User: The target is the Sm domain of LSM12 homolog A from Drosophila melanogaster.

Target sequence: VNAVNDCFSIGSTVVCTTCFNEEVEGEVLAFDHNTKMLILKCRSKSTEELSDIYAMNLSLCSNVQVIKEC

Starting minibinder: SKFIFPIRVKAKDKDGKSANVRIRIPPSMLLGNIEELVAQLRRLLPDFEFVKMSEKEIEKIIEDMEKEVKEEEKEQFEKVKKNIRKFLDLLNEQ

Predicted structure:
């Protein structure tokens, strides 16, 4: 289990489990240590090449796992 | 269980290319301080320039979101709908 507060390098791929048991996988675009805001770029399932941005506060996550370090 | 409704906007990246962007924000954050939320997004994503939207385009975005809402999600969507509009208005201003 990774420390939630310290481990988000930009470009890393993480999987976040929300308090609603939804898994969100994406590339870290930004992390603000002060507000605990995490912004992920997720792969779009659309054929139109959409960027899929997920903005969440880490307080809403029960687990965060780094899959690939940049 | 809380539902997340993707907000679809257009943005330009640092190369000036426009792209469709879906922004997913948990309802608890949408029900909070929208001004602070937008400020944080702009600060954390400085290379994203959101394409300016007319009033009719904003209404279309919300209408299109509402068409995708499932029956079990309707009550939650109605709770956040006004804040989604405020989010879009603020995104448009800066």
């Amino acid at each position: 289990v990774n420390a939630v507060n310290d481990c988000f390098s930009i470009g890393s791929t993480v999987v976040c489990t929300t308090c609603f048991n939804e898994e969100v996988e994406g590339e870290v675009l930004a992390f603000d240590h002060n507000t605990k805001m995490l912004i992920l770029k997720c792969r779009s399932k659309s054929t139109e090449e959409l960027s899929d941005i997920y903005a969440m506060n880490l307080s809403l996550c029960s687990n965060v796992q780094v899959i690939k370090e940049c | 269980s809380k539902f997340i409704f993707p907000i679809r906007v257009k943005a330009k990246d640092k190369d000036g290319k426009s792209a469709n962007v879906r922004i997913r924000i948990p309802p608890s954050m949408l029900l909070g301080n929208i001004e602070e939320l937008v400020a944080q997004l702009r600060r954390l994503l400085p290379d994203f320039e959101f394409v300016k939207m007319s009033e009719k385009e904003i209404e279309k975005i919300i209408e299109d979101m509402e068409k995708e809402v499932k029956e079990e999600e309707k009550e939650q969507f109605e709770k956040v709908k006004k804040n989604i509009r405020k989010f879009l208005d603020l995104l448009n201003e800066q």

Model: All structures and binding outcomes here are computed predictions, not laboratory measurements.

User: What does R24P+L41F do to the binder in the first round?

Model: Binder R24 makes backbone hydrogen bonds to target I53 and A55, forms a salt bridge with D52 and lies against Y54. Binder L41 touches target M37. The pair ranks worse than the start, which remains the parent. In a shifted pose, F41 also reaches target A55, but P24 only touches target M56. Proline lacks a backbone NH, so it probably disrupts the pairing of binder and target strands.

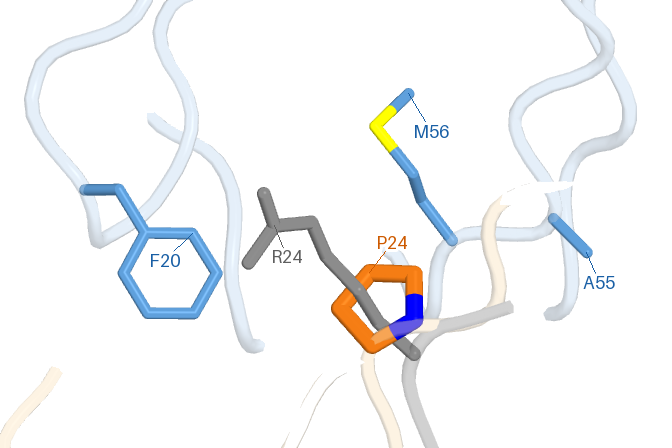
R24P near target F20, A55 and M56, with the old binder overlaid on the new pose, the old side chain gray, the new one orange and target residues blue. The close-ups each come from a single predicted structure, whose polar contacts are dashed; a bond that most other predictions lack is treated as absent in the text.

User: What about I4A+I25L+L41F?

Model: Binder loop residue I4 touches target Y54, strand residue I25 grazes target A55, and helical L41 meets target M37. This set is predicted to boost binding and becomes the parent. The pose shifts, placing A4 against target F20 and L60, L25 against target M37, and F41 against target M37 and A55. Fuller hydrophobic packing around the methionine may help, though no substitution is tested alone.

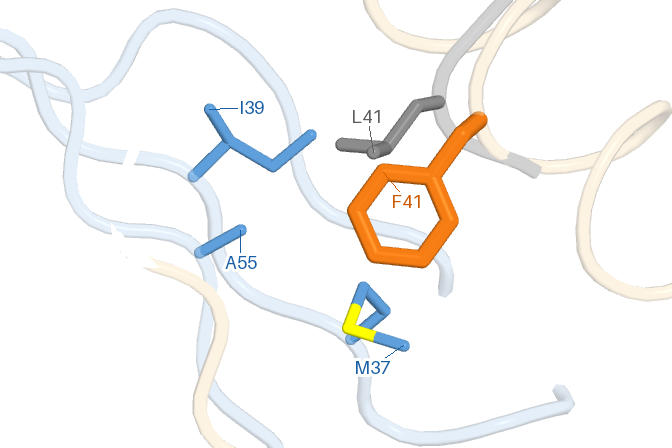
L41F beside target M37, I39 and A55.

User: And F48Y on that parent?

Model: F48, in a binder loop, rests on target I53. Tyrosine ranks better and is carried forward. It keeps that contact, while binder P6 gains target F20 and binder A19 gains target I53. The hydroxyl may suit a partly exposed position, but it has no evident partner to explain the gain.

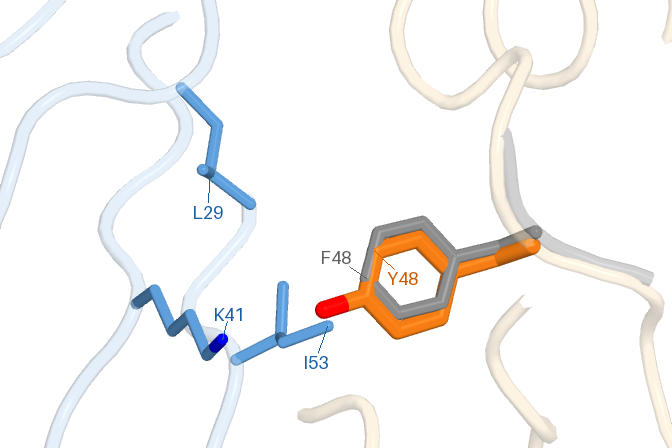
F48Y among target L29, K41 and I53.

User: How does R22I+I23K fare?

Model: On the binder strand, R22 pairs its backbone with target I53 and A55, forms a salt bridge with D52 and touches Y54. Binder I23 brushes target A55. The result is a large predicted loss, and the binder can no longer be placed reliably. Removing the salt bridge and putting a charge at a hydrophobic position could both contribute.

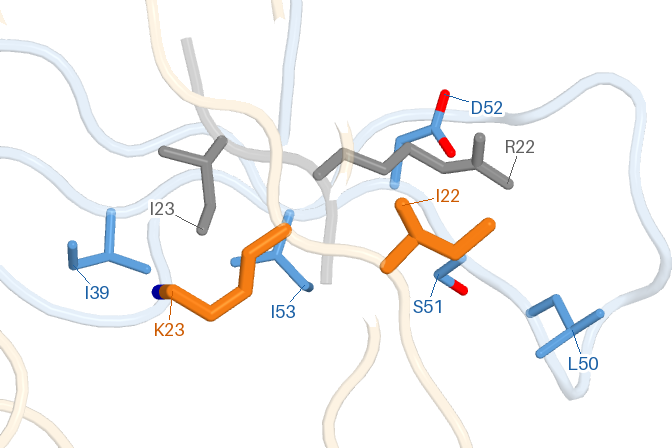
R22I+I23K near target I39, D52 and I53, with the old binder overlaid on the new pose.

User: What happens with A19N?

Model: Binder A19, earlier in that strand, sits against target S51 and I53. Asparagine is expected to make a far weaker binder. It keeps only the I53 contact, and binder N20 loses its backbone bond to target S51. A polar amide may be hard to accommodate against the isoleucine.

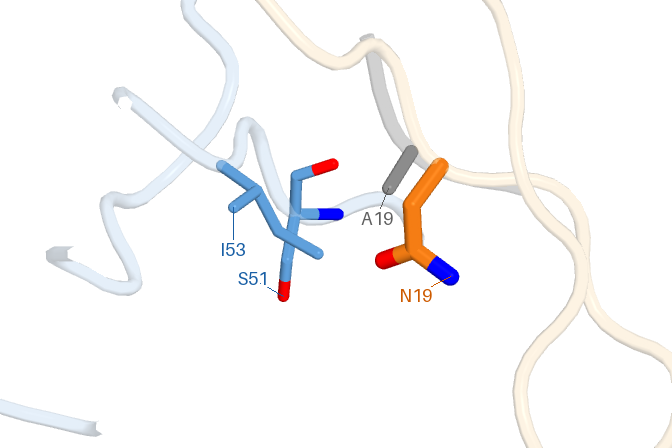
A19N beside target S51 and I53.

User: And N20F, next door?

Model: Binder N20 pairs its backbone with target S51 and I53 and hydrogen bonds to D52. Phenylalanine ranks far worse. Those bonds all disappear, and the ring lies against target E49 instead. A bulky nonpolar group seems to pull this stretch away from the target's polar loop.

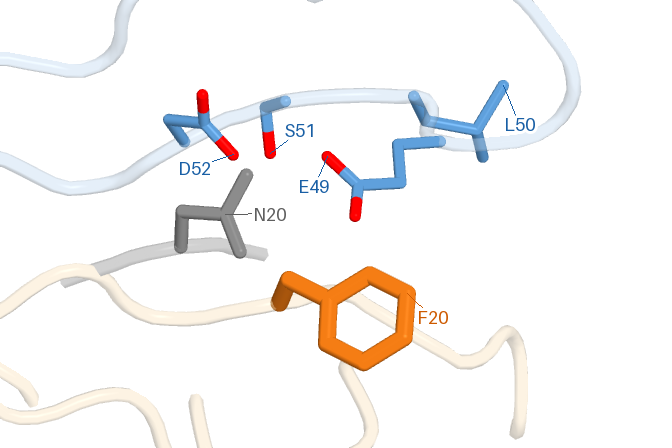
N20F near target E49, L50, S51 and D52.

User: What does K17N+A19S do?

Model: Binder K17 only skims target E49, while A19 contacts target S51 and I53. The pair is predicted to diminish binding sharply. The pose moves, and neither new residue holds a steady contact. As with A19N, polarity at position 19 may be the problem, although K17N could share the blame.

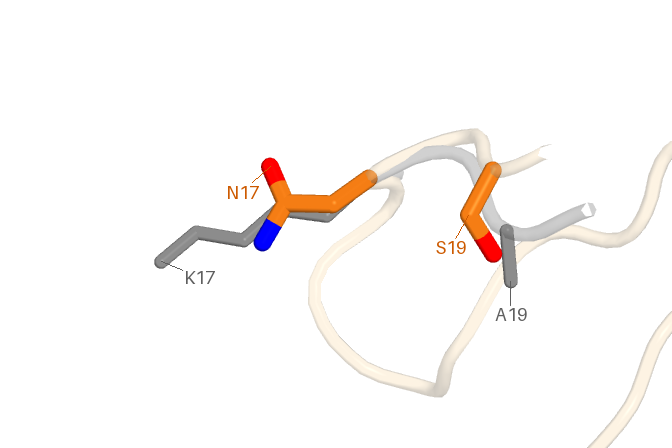
K17N+A19S, with the old binder overlaid on the new pose and no target residue close enough to draw.

User: How about A19V?

Model: This replaces the same methyl group against target S51 and I53. It ranks about level with the parent, so alanine stays. V19 touches target D52, and binder N20 again loses its bond to target S51, so that loss alone cannot explain A19N. Position 19 apparently tolerates a little extra size if it stays nonpolar.

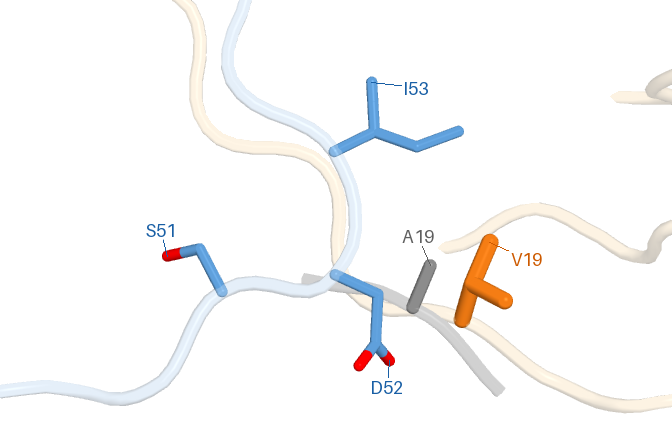
A19V beside target S51, D52 and I53.

User: And the combination A19V+N20I+R22K?

Model: These binder residues run along target S51 to A55, with both N20 and R22 engaging target D52. The combination is a predicted loss. V19 keeps alanine's contacts and K22 preserves the salt bridge and backbone pairing, but I20 retains only the backbone bond to target I53. That makes N20I the likeliest cause, without isolating it.

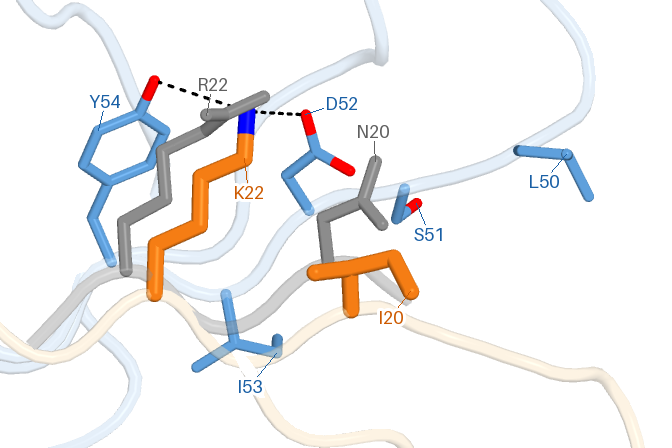
N20I and R22K along target S51, D52, I53 and Y54.

User: What comes of S18W+P26F+M29I?

Model: Binder S18 makes backbone bonds to target E49 and S51, loop residue P26 touches target N57, and helical M29 covers target M37. This variant ranks far worse. W18 trades its bonds for contact with target L50, F26 meets target L60, and I29 merely grazes target N57. Two bulky rings and the lost methionine packing are all plausible causes.

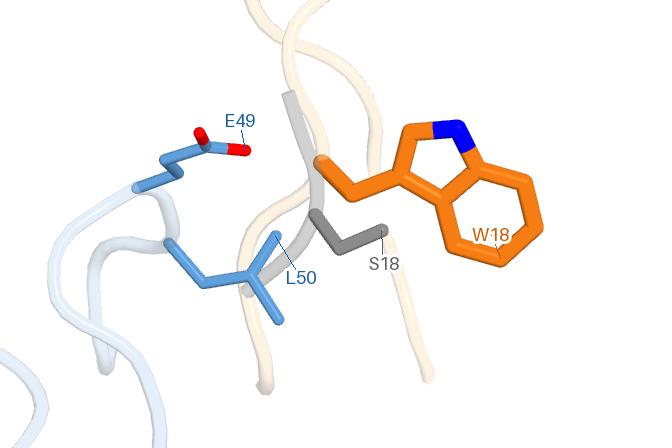
S18W near target E49 and L50.

User: What about S18E+R24G+L45A?

Model: Binder S18 has those same backbone bonds, and L45 touches target I39. In this parent, R24 lies on target F20, Y54 and M56, forms a salt bridge with E22 and pairs with A55 and N57. Predicted binding is essentially unchanged, and the parent stays. E18 loses steady contact and A45 scarcely reaches target I39, but G24 keeps both backbone bonds. The backbone at position 24 may therefore matter more than its side chain.

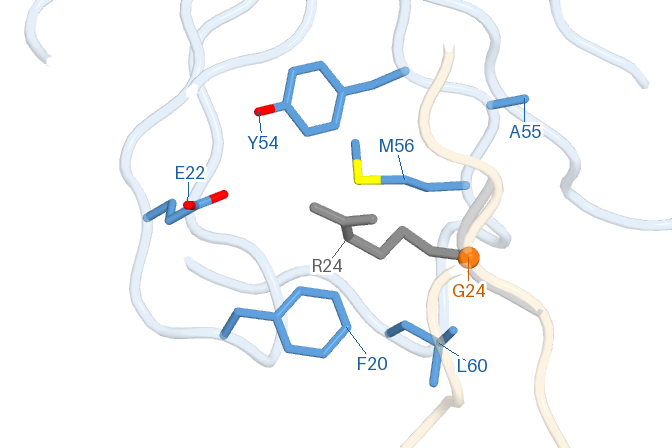
R24G near target F20, E22, Y54, A55 and M56.

User: And P6I+I34P?

Model: P6, in the binder's first strand, touches target F20, while helical I34 has no stable target contact. The pair ranks about the same and is not kept. Neither new residue holds on to the target, which suggests that the contact from position 6 is dispensable.

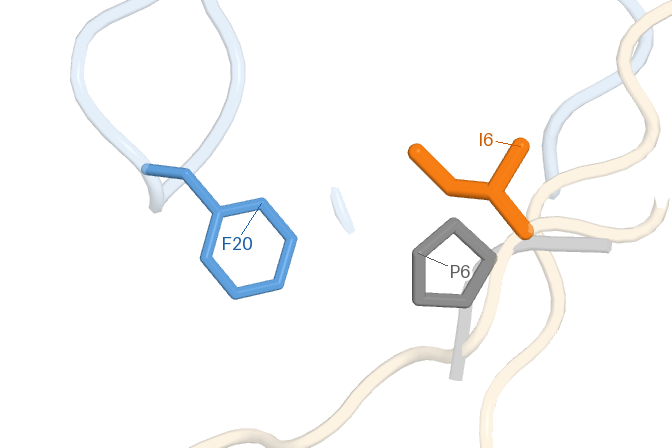
P6I near target F20.

User: What does Q40I change?

Model: Q40, on the binder's second helix, hydrogen bonds to target D32 and T35. Isoleucine leaves predicted binding about where it is, so the parent stands. I40 only brushes target T35. The glutamine's bonds may be worth little, perhaps because water can replace them.

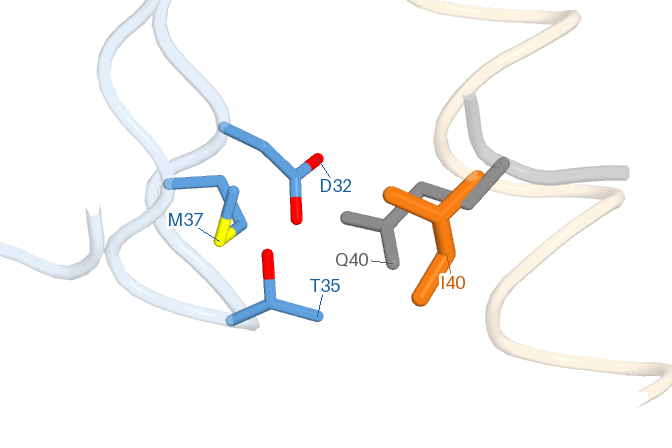
Q40I beside target D32, T35 and M37.

User: How does N20A+P26L do?

Model: Binder N20 bonds to target S51, D52 and I53, and P26 rests on target N57. The variant is expected to be a weaker binder. A20 keeps the backbone pairing but loses the bond to target D52, while L26 adds target L60. This fits a preference for asparagine at position 20, though losing proline could also loosen the loop.

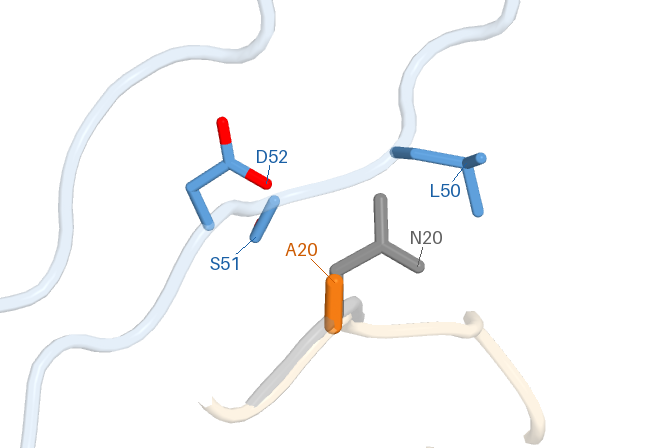
N20A near target L50, S51 and D52.

User: And S18F+Y48I?

Model: Binder S18 pairs with target E49 and S51, and Y48 leans on target I53. Together the substitutions rank worse. F18 loses the backbone bonds and just skims target L50 and S51, while I48 still touches target I53. The S18E variant sheds those bonds without a net penalty, so bulk at 18 or the missing ring at 48 is the likelier cause.

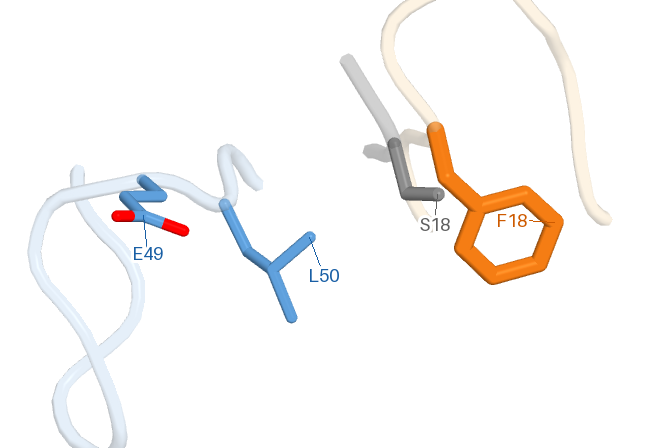
S18F near target E49 and L50.

User: What happens with R24E+Q40L?

Model: Binder R24 has its salt bridge to target E22, along with its packing and backbone bonds, and Q40 bonds to target D32 and T35. This round brings a predicted gain and a new parent. E24 keeps target F20 and the backbone bond to A55, but sits near the like charge of target E22. L40 lies against target D32 and T35, and binder F41 gains target I39. Better packing along the helix may outweigh the repulsion, though neither substitution is isolated.

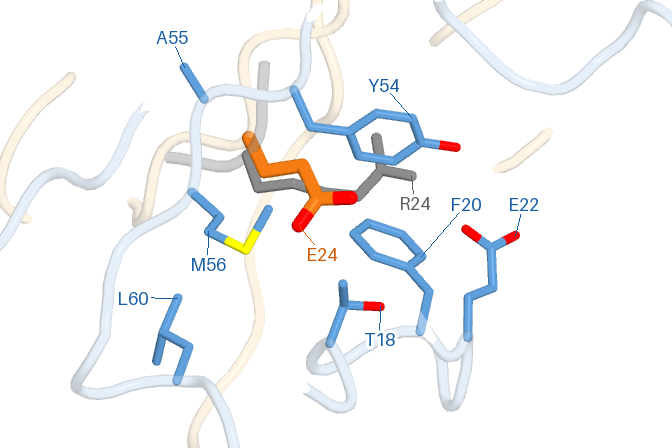
R24E among target F20, E22, Y54, A55 and M56.

User: What about P6I+V9I+Q76L on that parent?

Model: Of these binder residues, only P6 steadily touches the target, at F20. The ranking hardly moves, and the set is not kept. I6 also meets target F20, while I9 and L76 make no lasting contact, consistent with a largely unaltered interface.

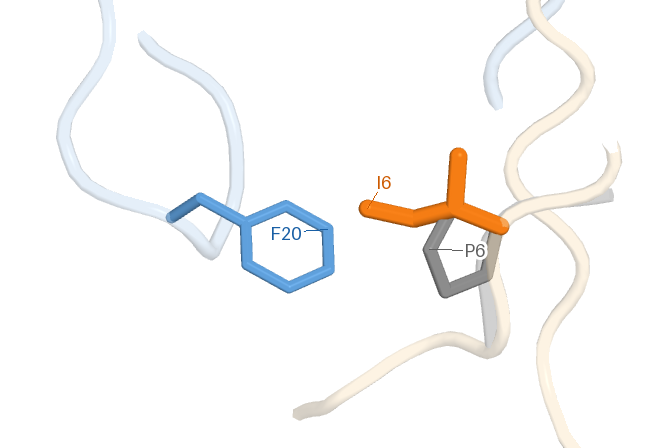
P6I beside target F20.

User: And A4I+E24R?

Model: Binder A4 now only grazes target C19, F20 and L60, and E24 touches target F20 near E22. Restoring both starting residues gives a predicted tie, so the parent stays. I4 settles against all three of its neighbors, and R24 regains the salt bridge to target E22 and the backbone bond to N57. These added contacts do not explain the tie. It does hint that L40, present in both designs, matters more than E24.

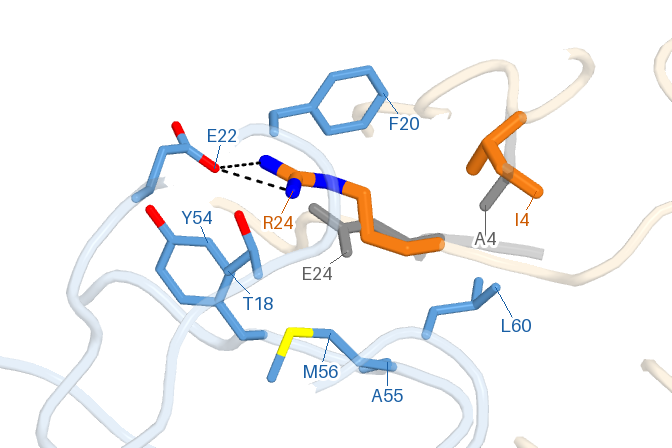
A4I+E24R near target F20, E22, Y54, M56 and L60.

User: Which design ranks best overall, and what does this target want?

Model: The best carries I4A+R24E+I25L+Q40L+L41F+F48Y. It ranks far better than the start, with a confidently predicted interface.

Final sequence: SKFAFPIRVKAKDKDGKSANVRIELPPSMLLGNIEELVALFRRLLPDYEFVKMSEKEIEKIIEDMEKEVKEEEKEQFEKVKKNIRKFLDLLNEQ

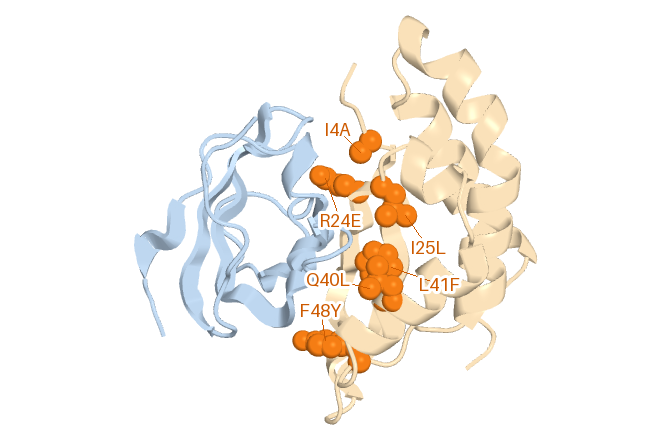
The whole final complex, with the target pale blue, the binder pale orange and side chains that differ from the start as orange spheres.

The predictions favor a binder strand whose backbone at positions 20, 22 and 24 pairs with target D52, I53 and A55. Along it, they prefer a small nonpolar residue at 19 and asparagine at 20, with V21, R22 and I23 lying against target I53, Y54 and A55 respectively. Position 24 appears to accept arginine, glutamate or glycine.

They also favor hydrophobic cover over target M37 and I39, supplied by binder L25, M29, F41, L44 and L45. Binder L40 borders this patch at target D32 and T35, and tyrosine is preferred at 48, against target I53.

The clearest things to avoid are a polar residue at binder position 19 and an aromatic ring at 20. From combined substitutions, and so less certainly, the predictions also disfavor proline at 24, large rings at 18, and R22I together with I23K.